A nanobody against ubiquitinyl hydrolase 1 from Strongyloidea

This site asks one binder to solve two chemical problems. Its strands present aliphatic and aromatic side chains that can be shielded from water, while the adjoining loops mix in polar groups that need hydrogen-bond partners if they are covered. The target is ubiquitinyl hydrolase 1 from Strongyloidea, possibly just one domain of it, and the binder is a 120-residue nanobody. Nothing here is measured experimentally: all structures and binding effects are computed predictions.

Target sequence: MVVWFDGRLPVERIRFENLSAVIVNVPTCNYIPLWKGRHWYTILRQETGRFFNLDSKLNQPEEITDIVQYCRNLLSRTQDANQLFLVGKGDPSSFLHPE

Starting nanobody: QVQLQESGGGLVQAGGSLRLSCAASGRTSGILVVAWFRQTPGKEREFVAAIQWSGDVTLYADSVKGRLTISRGNAKNTVSLQMNVLKPDDTAVYYCAAIAAYEYTASLYWGQGTQVTVSS

Backbone model:
């Protein structure tokens, strides 16, 4: 199941332990946001609970040690209009903590 | 839309090998990642391996490192999972999954699964 995360909500609402992946949409180039193509990449969660960035721009997977802070930083750059999509097993209601 | 079809499952003795294949069809241009998951009855699906569609980047579960290899297949739009030194604990249904993005949305697609049975 895949659900869009409303970036106006705190990232702490996300139950990262219930996700298989986070799909990210960002500007292609940080220096030319007005010109913007968009770049998609995937962060995968291993069975150990560790998250790895599989961005095509990387030569090898990069571990993300603090997924909460990473996503918070992405969403804090409101000019970039970064988007997160949550990917997981089972019911999408399990991807978020109750309101 | 993306359709996924797994093949290559079967019965094998412990220590043996199998090669699984996942064929993608439909709108494959948006695929970002193809991954393999496995599931035993009564348990949740477990991550096995992933490969980035357009590049060489791969990721493996710690439990399968050194024994399983994910790669792009020889046929167009295929992904392979080479499974070596198989153990009874590797017995599961293996699912191929694809994450694809188009314009402003992303989607997850699953295959039907292929059974791998490792006898002792």
């Amino acid at each position: 199941m895949v659900v869009w995360f409303d970036g106006r909500l705190p990232v702490e609402r996300i139950r990262f332990e219930n996700l298989s992946a986070v799909i990210v949409n960002v500007p292609t180039c940080n220096y030319i946001p007005l010109w913007k193509g968009r770049h998609w990449y995937t962060i995968l969660r291993q069975e150990t609970g560790r998250f790895f960035n599989l961005d095509s721009k990387l030569n090898q997977p990069e571990e993300i040690t603090d997924i909460v802070q990473y996503c918070r930083n992405l969403l804090s750059r409101t000019q970039d209009a970064n988007q997160l999509f949550l990917v997981g097993k089972g019911d999408p209601s399990s991807f978020l903590h109750p309101e | 839309q993306v359709q996924l079809q797994e093949s290559g499952g079967g019965l094998v003795q412990a220590g043996g090998s199998l090669r699984l294949s996942c064929a993608a069809s439909g709108r494959t241009s948006g695929i970002l990642v193809v991954a393999w998951f496995r599931q035993t009855p009564g348990k949740e699906r477990e991550f096995v391996a992933a490969i980035q569609w357009s590049g060489d980047v791969t990721l493996y579960a710690d439990s399968v490192k050194g024994r399983l290899t994910i790669s792009r297949g020889n046929a167009k739009n295929t992904v392979s999972l080479q499974m070596n030194v198989l153990k009874p604990d590797d017995t599961a249904v293996y699912y191929c999954a694809a994450i694809a993005a188009y314009e402003y949305t992303a989607s997850l697609y699953w295959g039907q699964g292929t059974q791998v049975t490792v006898s002792s």

Residues are numbered sequentially along each chain, not by an antibody scheme. Every replacement is in the binder, and each step is compared with the template, meaning the best design so far.

At the outset, binder Leu32 and Val33 in CDR1 rest against target Trp40 and Thr42, and CDR3 reaches target Ile23, Trp40 and Phe85. CDR2 covers a patch that includes target Leu44, Phe52, Leu54 and Pro61, and the framework adds polar contacts with target Gln46, Glu47 and Lys89.

Step 1, p.Gln52Asn in CDR2, is predicted to be beneficial. The glutamine lies against target Ser56, whereas the asparagine, one methylene shorter, hydrogen-bonds to the backbone of target Leu54. Binder Val33 also gains contact with target Leu54, and binder Val57 with target Leu58, although the salt bridge from binder Glu44 to target Lys89 is lost. The shorter amide probably lets CDR2 sit closer to the target loop. This variant becomes the template.

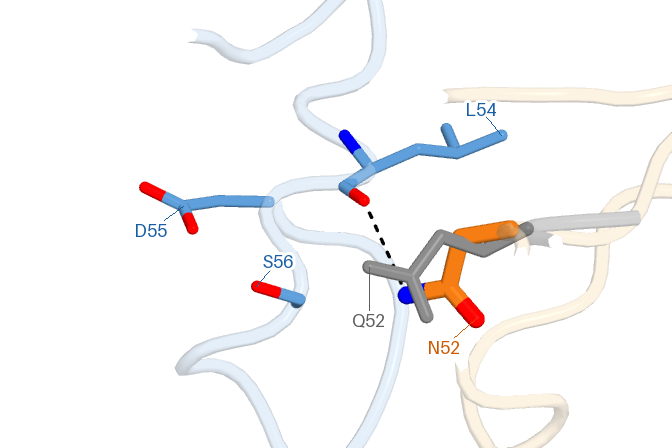
The p.Gln52Asn replacement beside target Leu54, Asp55 and Ser56, with the old side chain in gray, the new one in orange and target residues in blue. Here and below, any dashes link polar atoms that lie close in one sampled model; the description keeps to bonds found in a majority of the models.

Step 2 combines p.Asn52Gln and p.Val57Ala in CDR2 and is computed to be strongly unfavorable. No reliable binding mode emerges. The first replacement removes the asparagine that bonds to target Leu54, and the second trims a valine nestled among target Leu54, Leu58, Gln60 and Pro61. Since the starting design docks with glutamine at 52, the lost valine bulk probably contributes.

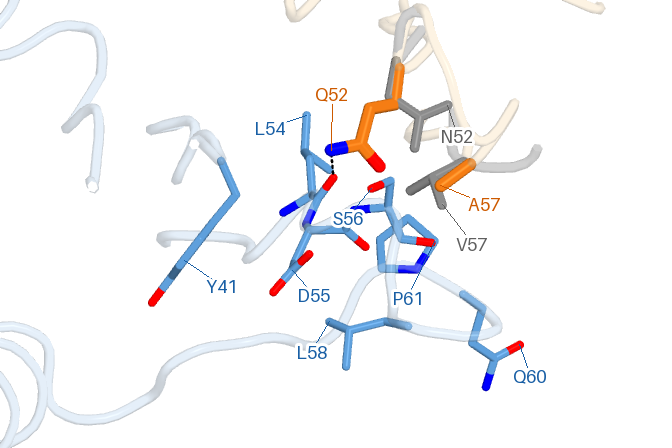
The p.Val57Ala and p.Asn52Gln replacements with target Tyr41, Leu54, Asp55, Ser56, Leu58, Gln60 and Pro61.

In step 3, p.Thr58Asp in CDR2 and p.Tyr104Ser in CDR3 give a poorer predicted binder. Before and after, binder position 58 only grazes target Pro61, and position 104 only grazes target Trp40 and Phe85. The contacts do not explain the decline, and the template stands.

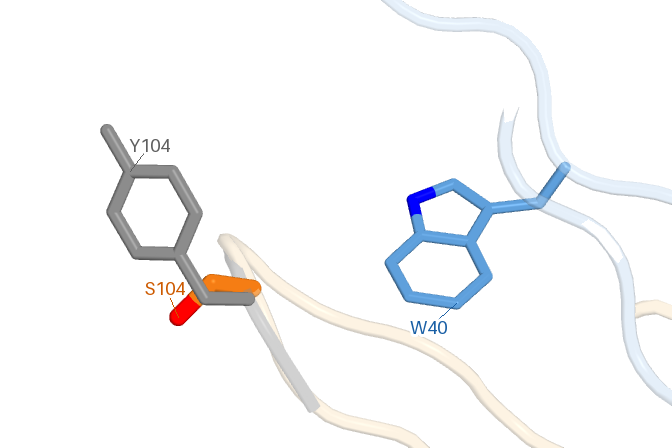
The p.Tyr104Ser replacement near target Trp40.

Step 4 pairs p.Leu32Ile in CDR1 with p.Val57Asn in CDR2 and is predicted to destabilize the complex greatly. The variant cannot be placed with confidence. Isoleucine shifts the branch point of the side chain facing target Trp40, and asparagine puts a polar amide between target Leu54 and Pro61. Either could be responsible.

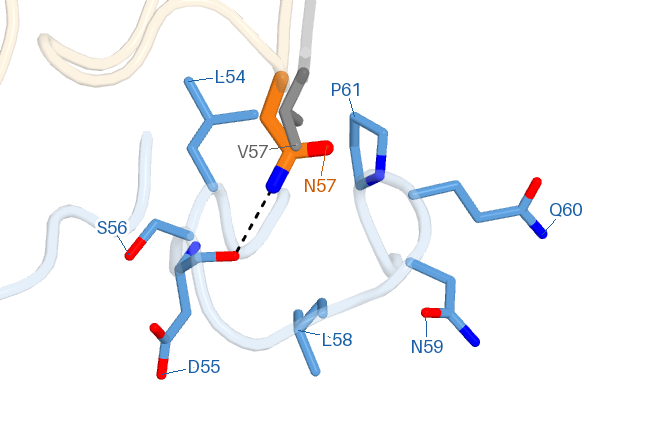
The p.Val57Asn replacement with target Leu54, Asp55, Ser56, Leu58, Asn59, Gln60 and Pro61.

With p.Asp56Ser and p.Val57Phe in CDR2, step 5 is predicted to diminish binding, and its docking is uncertain. In the template, binder Asp56 merely skirts target Ser56, Leu58 and Asn59, while binder Val57 is well engaged. A phenyl ring may be too large for the valine's niche, though the serine's effect cannot be separated out.

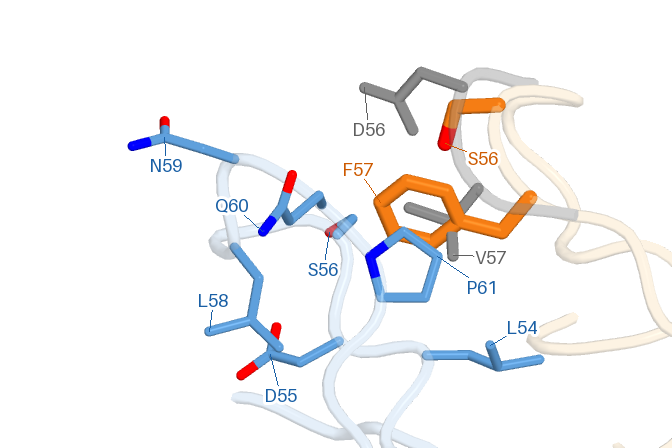
The p.Val57Phe and p.Asp56Ser replacements with target Leu54, Asp55, Ser56, Leu58, Asn59, Gln60 and Pro61.

Step 6, p.Tyr104Arg with p.Ala106Gly in CDR3, is predicted to be deleterious. Arginine stays as peripheral as the tyrosine. Binder Ala106 sits against target Ile23, Trp40 and Phe85, but glycine keeps only faint contact with this area. Binder Leu59 and Leu108 pick up target Gln46 and Val87, respectively, while the hydrogen bonds to target Leu54 and Glu47 disappear. Losing the alanine methyl may both uncover nonpolar surface and loosen the loop.

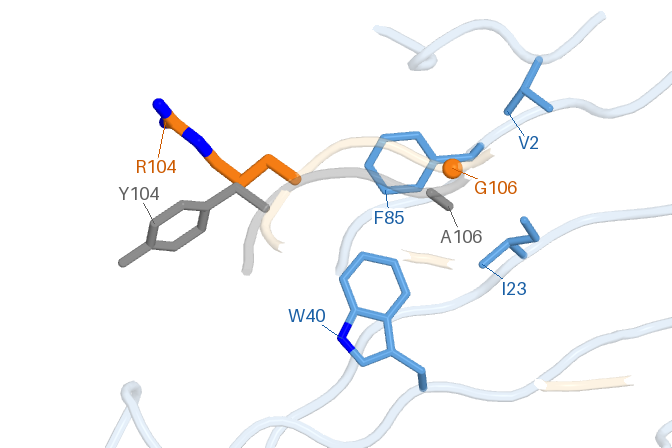
The p.Ala106Gly and p.Tyr104Arg replacements with target Val2, Ile23, Trp40 and Phe85.

Step 7 makes p.Leu32Phe alone and yields a much poorer predicted binder, with no dependable docked structure. The CDR1 leucine leans on target Trp40. Although aromatic rings often pair well, a rigid phenyl group apparently fits this spot less well than leucine.

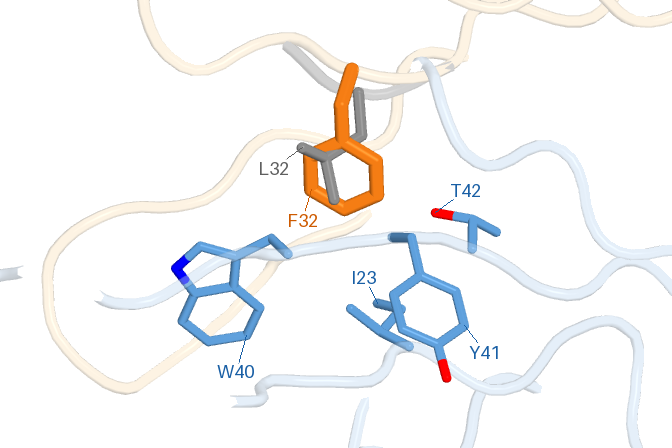
The p.Leu32Phe variant overlaid on the template's pose, with target Ile23, Trp40, Tyr41 and Thr42.

For step 8, p.Val57Asn in CDR2 and p.Tyr104Asp in CDR3 are computed to be highly unfavorable. The binding mode is unresolved. The aspartate adds charge at a position only loosely associated with target Trp40 and Phe85. The asparagine is shared with step 4, which suggests, without isolating it, that polarity is costly beside target Leu54 and Pro61.

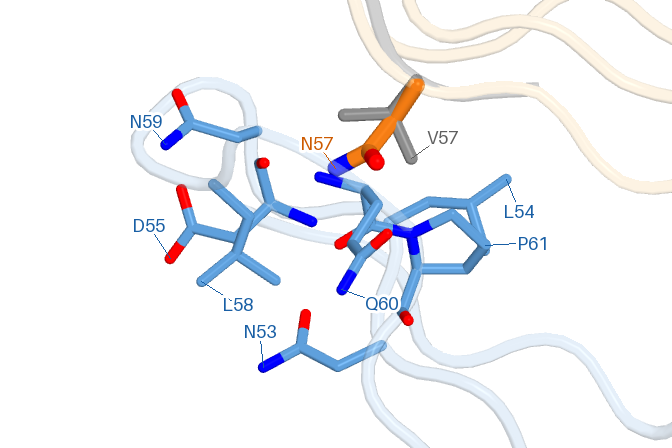
The p.Val57Asn replacement overlaid on the template's pose, with target Asn53, Leu54, Asp55, Leu58, Asn59, Gln60 and Pro61.

Step 9, p.Leu59Lys in CDR2, is predicted to diminish binding sharply. The leucine covers target Leu44 and Phe52, and with lysine no convincing complex forms. A likely reason is the cost of stripping water from a charged amine on this hydrophobic patch.

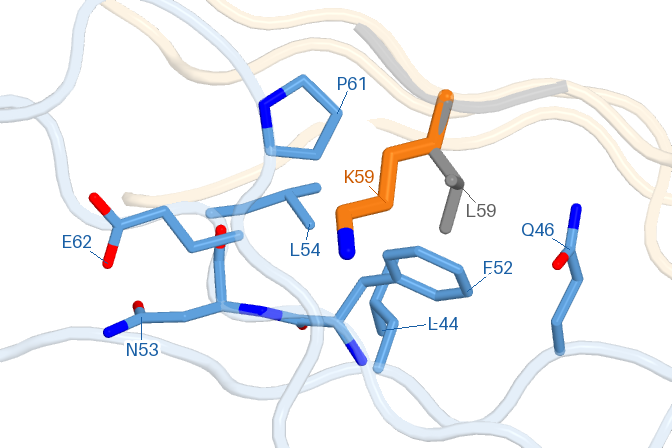
The p.Leu59Lys variant overlaid on the template's pose, with target Leu44, Gln46, Phe52, Asn53, Leu54, Pro61 and Glu62.

In step 10, p.Asn52Asp in CDR2 is predicted to destabilize the complex, and its placement becomes doubtful. Aspartate has nearly the shape of asparagine but cannot donate a side-chain hydrogen bond. The link to the backbone of target Leu54 may need that donor, and nearby target Asp55 could repel the new charge.

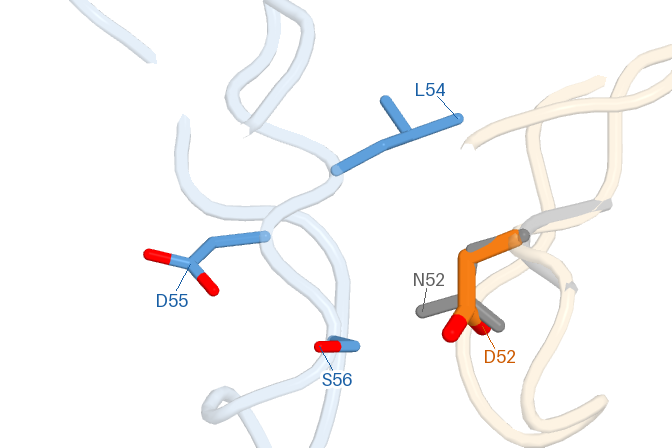
The p.Asn52Asp replacement beside target Leu54, Asp55 and Ser56.

Step 11, p.Ile99Gly in CDR3, is predicted to be severely deleterious. The isoleucine meets target Ile23, whereas the glycine variant has no trustworthy docking. Removing the side chain presumably leaves a gap over the strands and makes CDR3 more flexible.

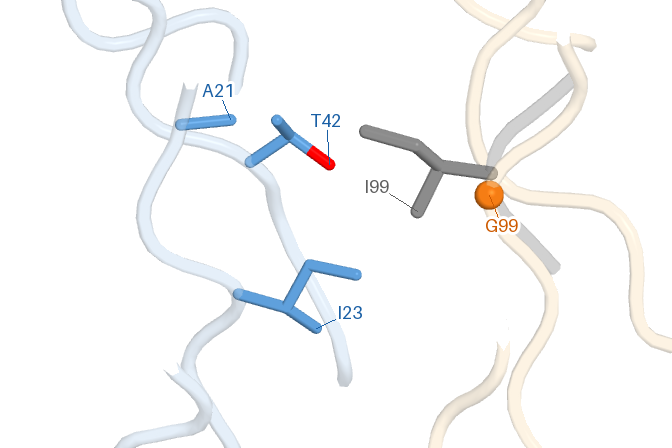
The p.Ile99Gly replacement with target Ala21, Ile23 and Thr42.

Step 12, p.Tyr104Pro in CDR3, is predicted to boost binding greatly. Like tyrosine, proline only brushes target Trp40 and Phe85, so direct contact does not explain the gain. Elsewhere, binder Glu103 forms a hydrogen bond to target Asn25, and binder Asn52 settles against target Leu54 and bonds to the backbone of target Asp55. Proline restricts backbone rotation and may hold CDR3 in a suitable shape, which the serine, arginine and aspartate tried here would not do. The template now carries Asn52 and Pro104.

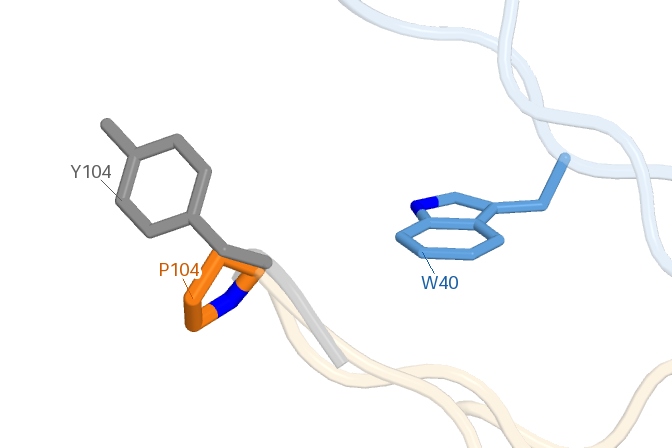
The p.Tyr104Pro replacement near target Trp40.

Step 13 joins p.Asp56Asn in CDR2 to p.Ile99Phe in CDR3 and produces a better predicted binder. Where the aspartate hardly engages, the asparagine hydrogen-bonds to the backbone of target Ser56 and Leu58. The phenylalanine keeps the isoleucine's contact with target Ile23 and spreads to Ala21, Thr42, Leu44 and Val87. Binder Ala106 gains contact with target Phe85, while binder Asn52 gives up its contacts added in step 12. Both a new donor and wider hydrophobic coverage could help, so the credit stays with the pair, and both enter the template.

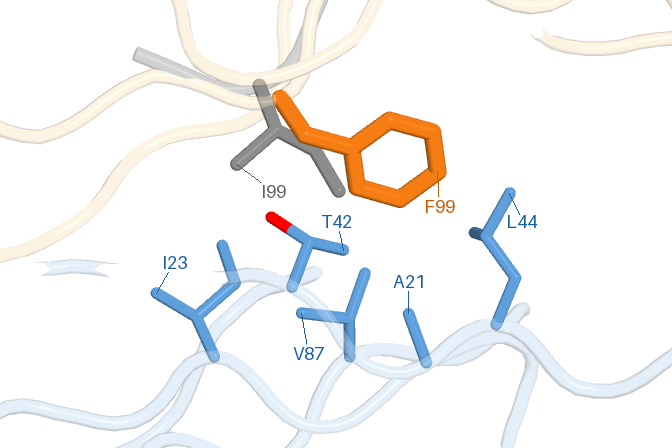
The p.Ile99Phe replacement with target Ala21, Ile23, Thr42, Leu44 and Val87.

In step 14, p.Ala101Met and p.Pro104Met in CDR3 are computed to be unfavorable. Methionine at 101 touches target Trp40 as alanine does, and methionine at 104 only skims target Asn25, Arg38, Trp40 and Phe85. Binder Leu32 loses target Tyr41, binder Glu103 loses target Arg38, and binder Asp62 loses its hydrogen bond to target Gln46. The longer chains seem to add little, and removing the proline may relax the loop.

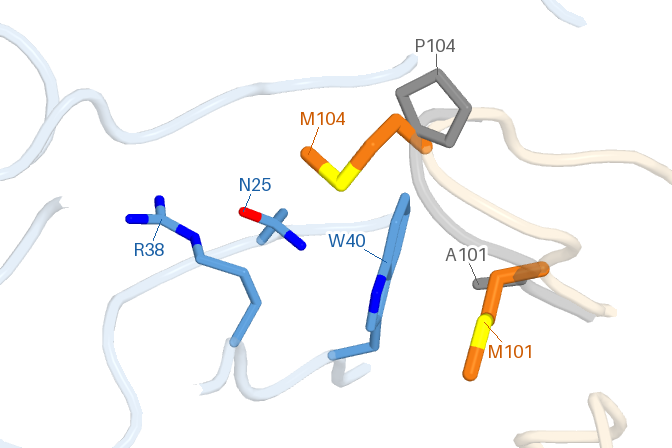
The p.Pro104Met and p.Ala101Met replacements with target Asn25, Arg38 and Trp40.

Step 15, p.Ala50Ile in CDR2, is predicted to be deleterious. Isoleucine makes full contact with target Leu44 and Leu54, which alanine scarcely reaches, and the salt bridge to target Lys89 returns. However, binder Leu32 and Val33 lose target Tyr41 and Leu54, respectively, and binder Phe47 shifts from target Gln46 to Leu44. The added bulk appears to displace its neighbors.

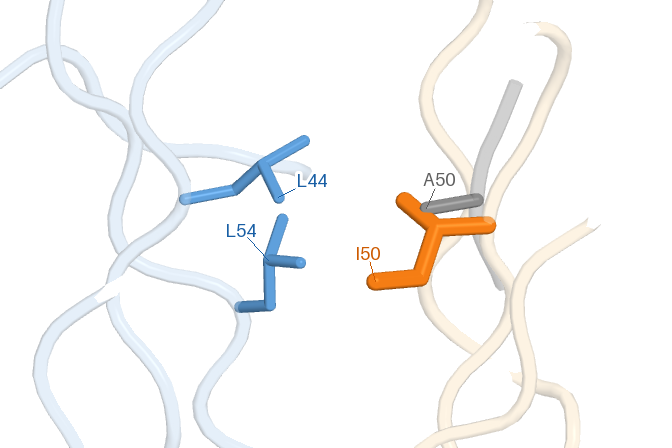
The p.Ala50Ile replacement with target Leu44 and Leu54.

Step 16, p.Leu32His in CDR1, is predicted to diminish binding. Histidine retains the leucine's contacts with target Trp40 and Tyr41 and adds a hydrogen bond to target Thr42, and the salt bridge to target Lys89 forms again. Meanwhile, binder Phe99 loses target Val87, and binder Asp62 loses its bond to target Gln46. As in step 7, a ring seems to suit this position less well than leucine.

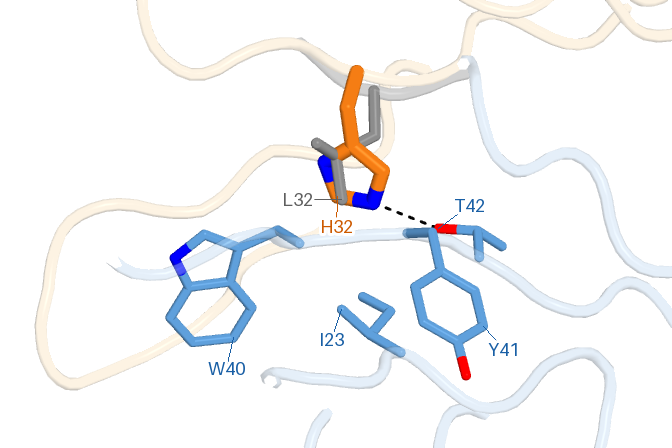
The p.Leu32His replacement with target Ile23, Trp40, Tyr41 and Thr42.

With p.Leu59Trp in CDR2, step 17 gives a far poorer predicted binder, whose position on the target is uncertain. In the current template the leucine fits among target Leu44, Phe52, Leu54 and Pro61. An indole is probably too big for that space.

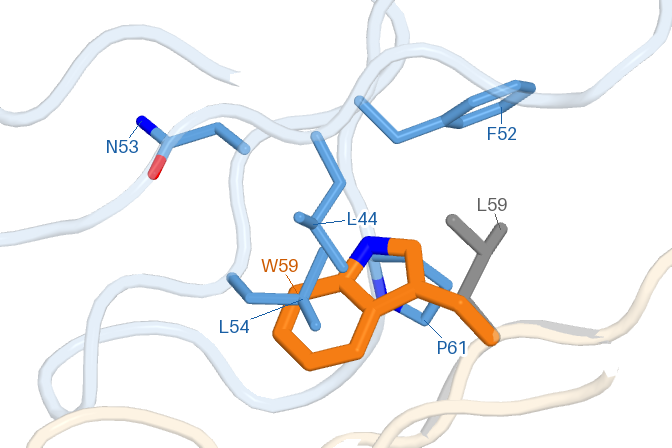
The p.Leu59Trp variant overlaid on the template's pose, with target Leu44, Phe52, Asn53, Leu54 and Pro61.

Step 18, p.Val57Ser in CDR2 with p.Ala101Leu in CDR3, is predicted to destabilize the complex severely. No credible arrangement is found. Serine offers less nonpolar surface than valine to target Leu54, Leu58 and Pro61, and leucine may crowd target Trp40 where alanine fits. The two effects cannot be told apart.

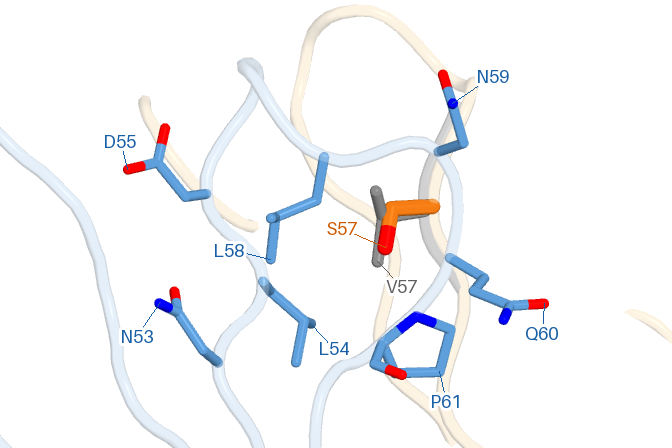
The p.Val57Ser replacement overlaid on the template's pose, with target Asn53, Leu54, Asp55, Leu58, Asn59, Gln60 and Pro61.

Step 19, p.Leu59Phe in CDR2, is computed to be strongly unfavorable. Phenylalanine keeps all the leucine's partners and adds target Gln46, and the salt bridge to target Lys89 reappears. Yet binder Phe47 loses contact with target Gln46, as does the backbone hydrogen bond involving binder Tyr60. The ring may pry the neighboring framework away, although the contacts only partly account for so large a decline.

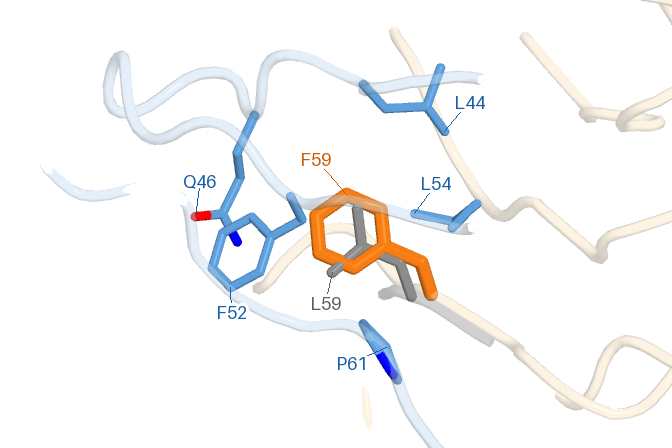
The p.Leu59Phe replacement with target Leu44, Gln46, Phe52, Leu54 and Pro61.

The best design is the template from step 13, carrying p.Gln52Asn, p.Asp56Asn, p.Ile99Phe and p.Tyr104Pro. It is a far better predicted binder than the starting nanobody, and its interface is modelled with confidence.

Final nanobody: QVQLQESGGGLVQAGGSLRLSCAASGRTSGILVVAWFRQTPGKEREFVAAINWSGNVTLYADSVKGRLTISRGNAKNTVSLQMNVLKPDDTAVYYCAAFAAYEPTASLYWGQGTQVTVSS

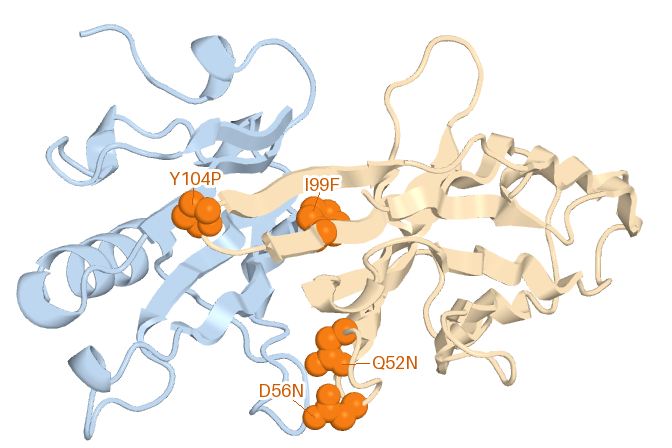
The whole final complex, with the target in pale blue, the binder in pale orange and the side chains that differ from the start as orange spheres.

Against this target, the predictions favor closely fitted hydrophobic side chains bordered by neutral hydrogen-bonding groups. Binder Leu32 suits target Trp40 and Tyr41, and binder Leu59 suits the patch around target Leu44 and Phe52. Binder Val57 sits between target Leu54 and Pro61, and every variant lacking it fares worse, though each carries a second replacement. Binder position 99 needs hydrophobic bulk over target Ile23 and has room for phenylalanine. Asparagine at binder 52, and probably at 56, matches the backbone of the target loop from Leu54 to Leu58. Proline is favored at binder 104 despite little direct contact, and alanine remains the choice at 50 and, on less direct evidence, at 101 and 106.

The predictions argue against rings at binder 32 and 59, lysine at 59, aspartate at 52, glycine at 99 and extra bulk at 50. They also favor preserving the framework contacts with target Gln46 over recovering the salt bridge to target Lys89, which returns only in poorer variants. An added contact is expected to help only when the rest of the interface can accommodate it.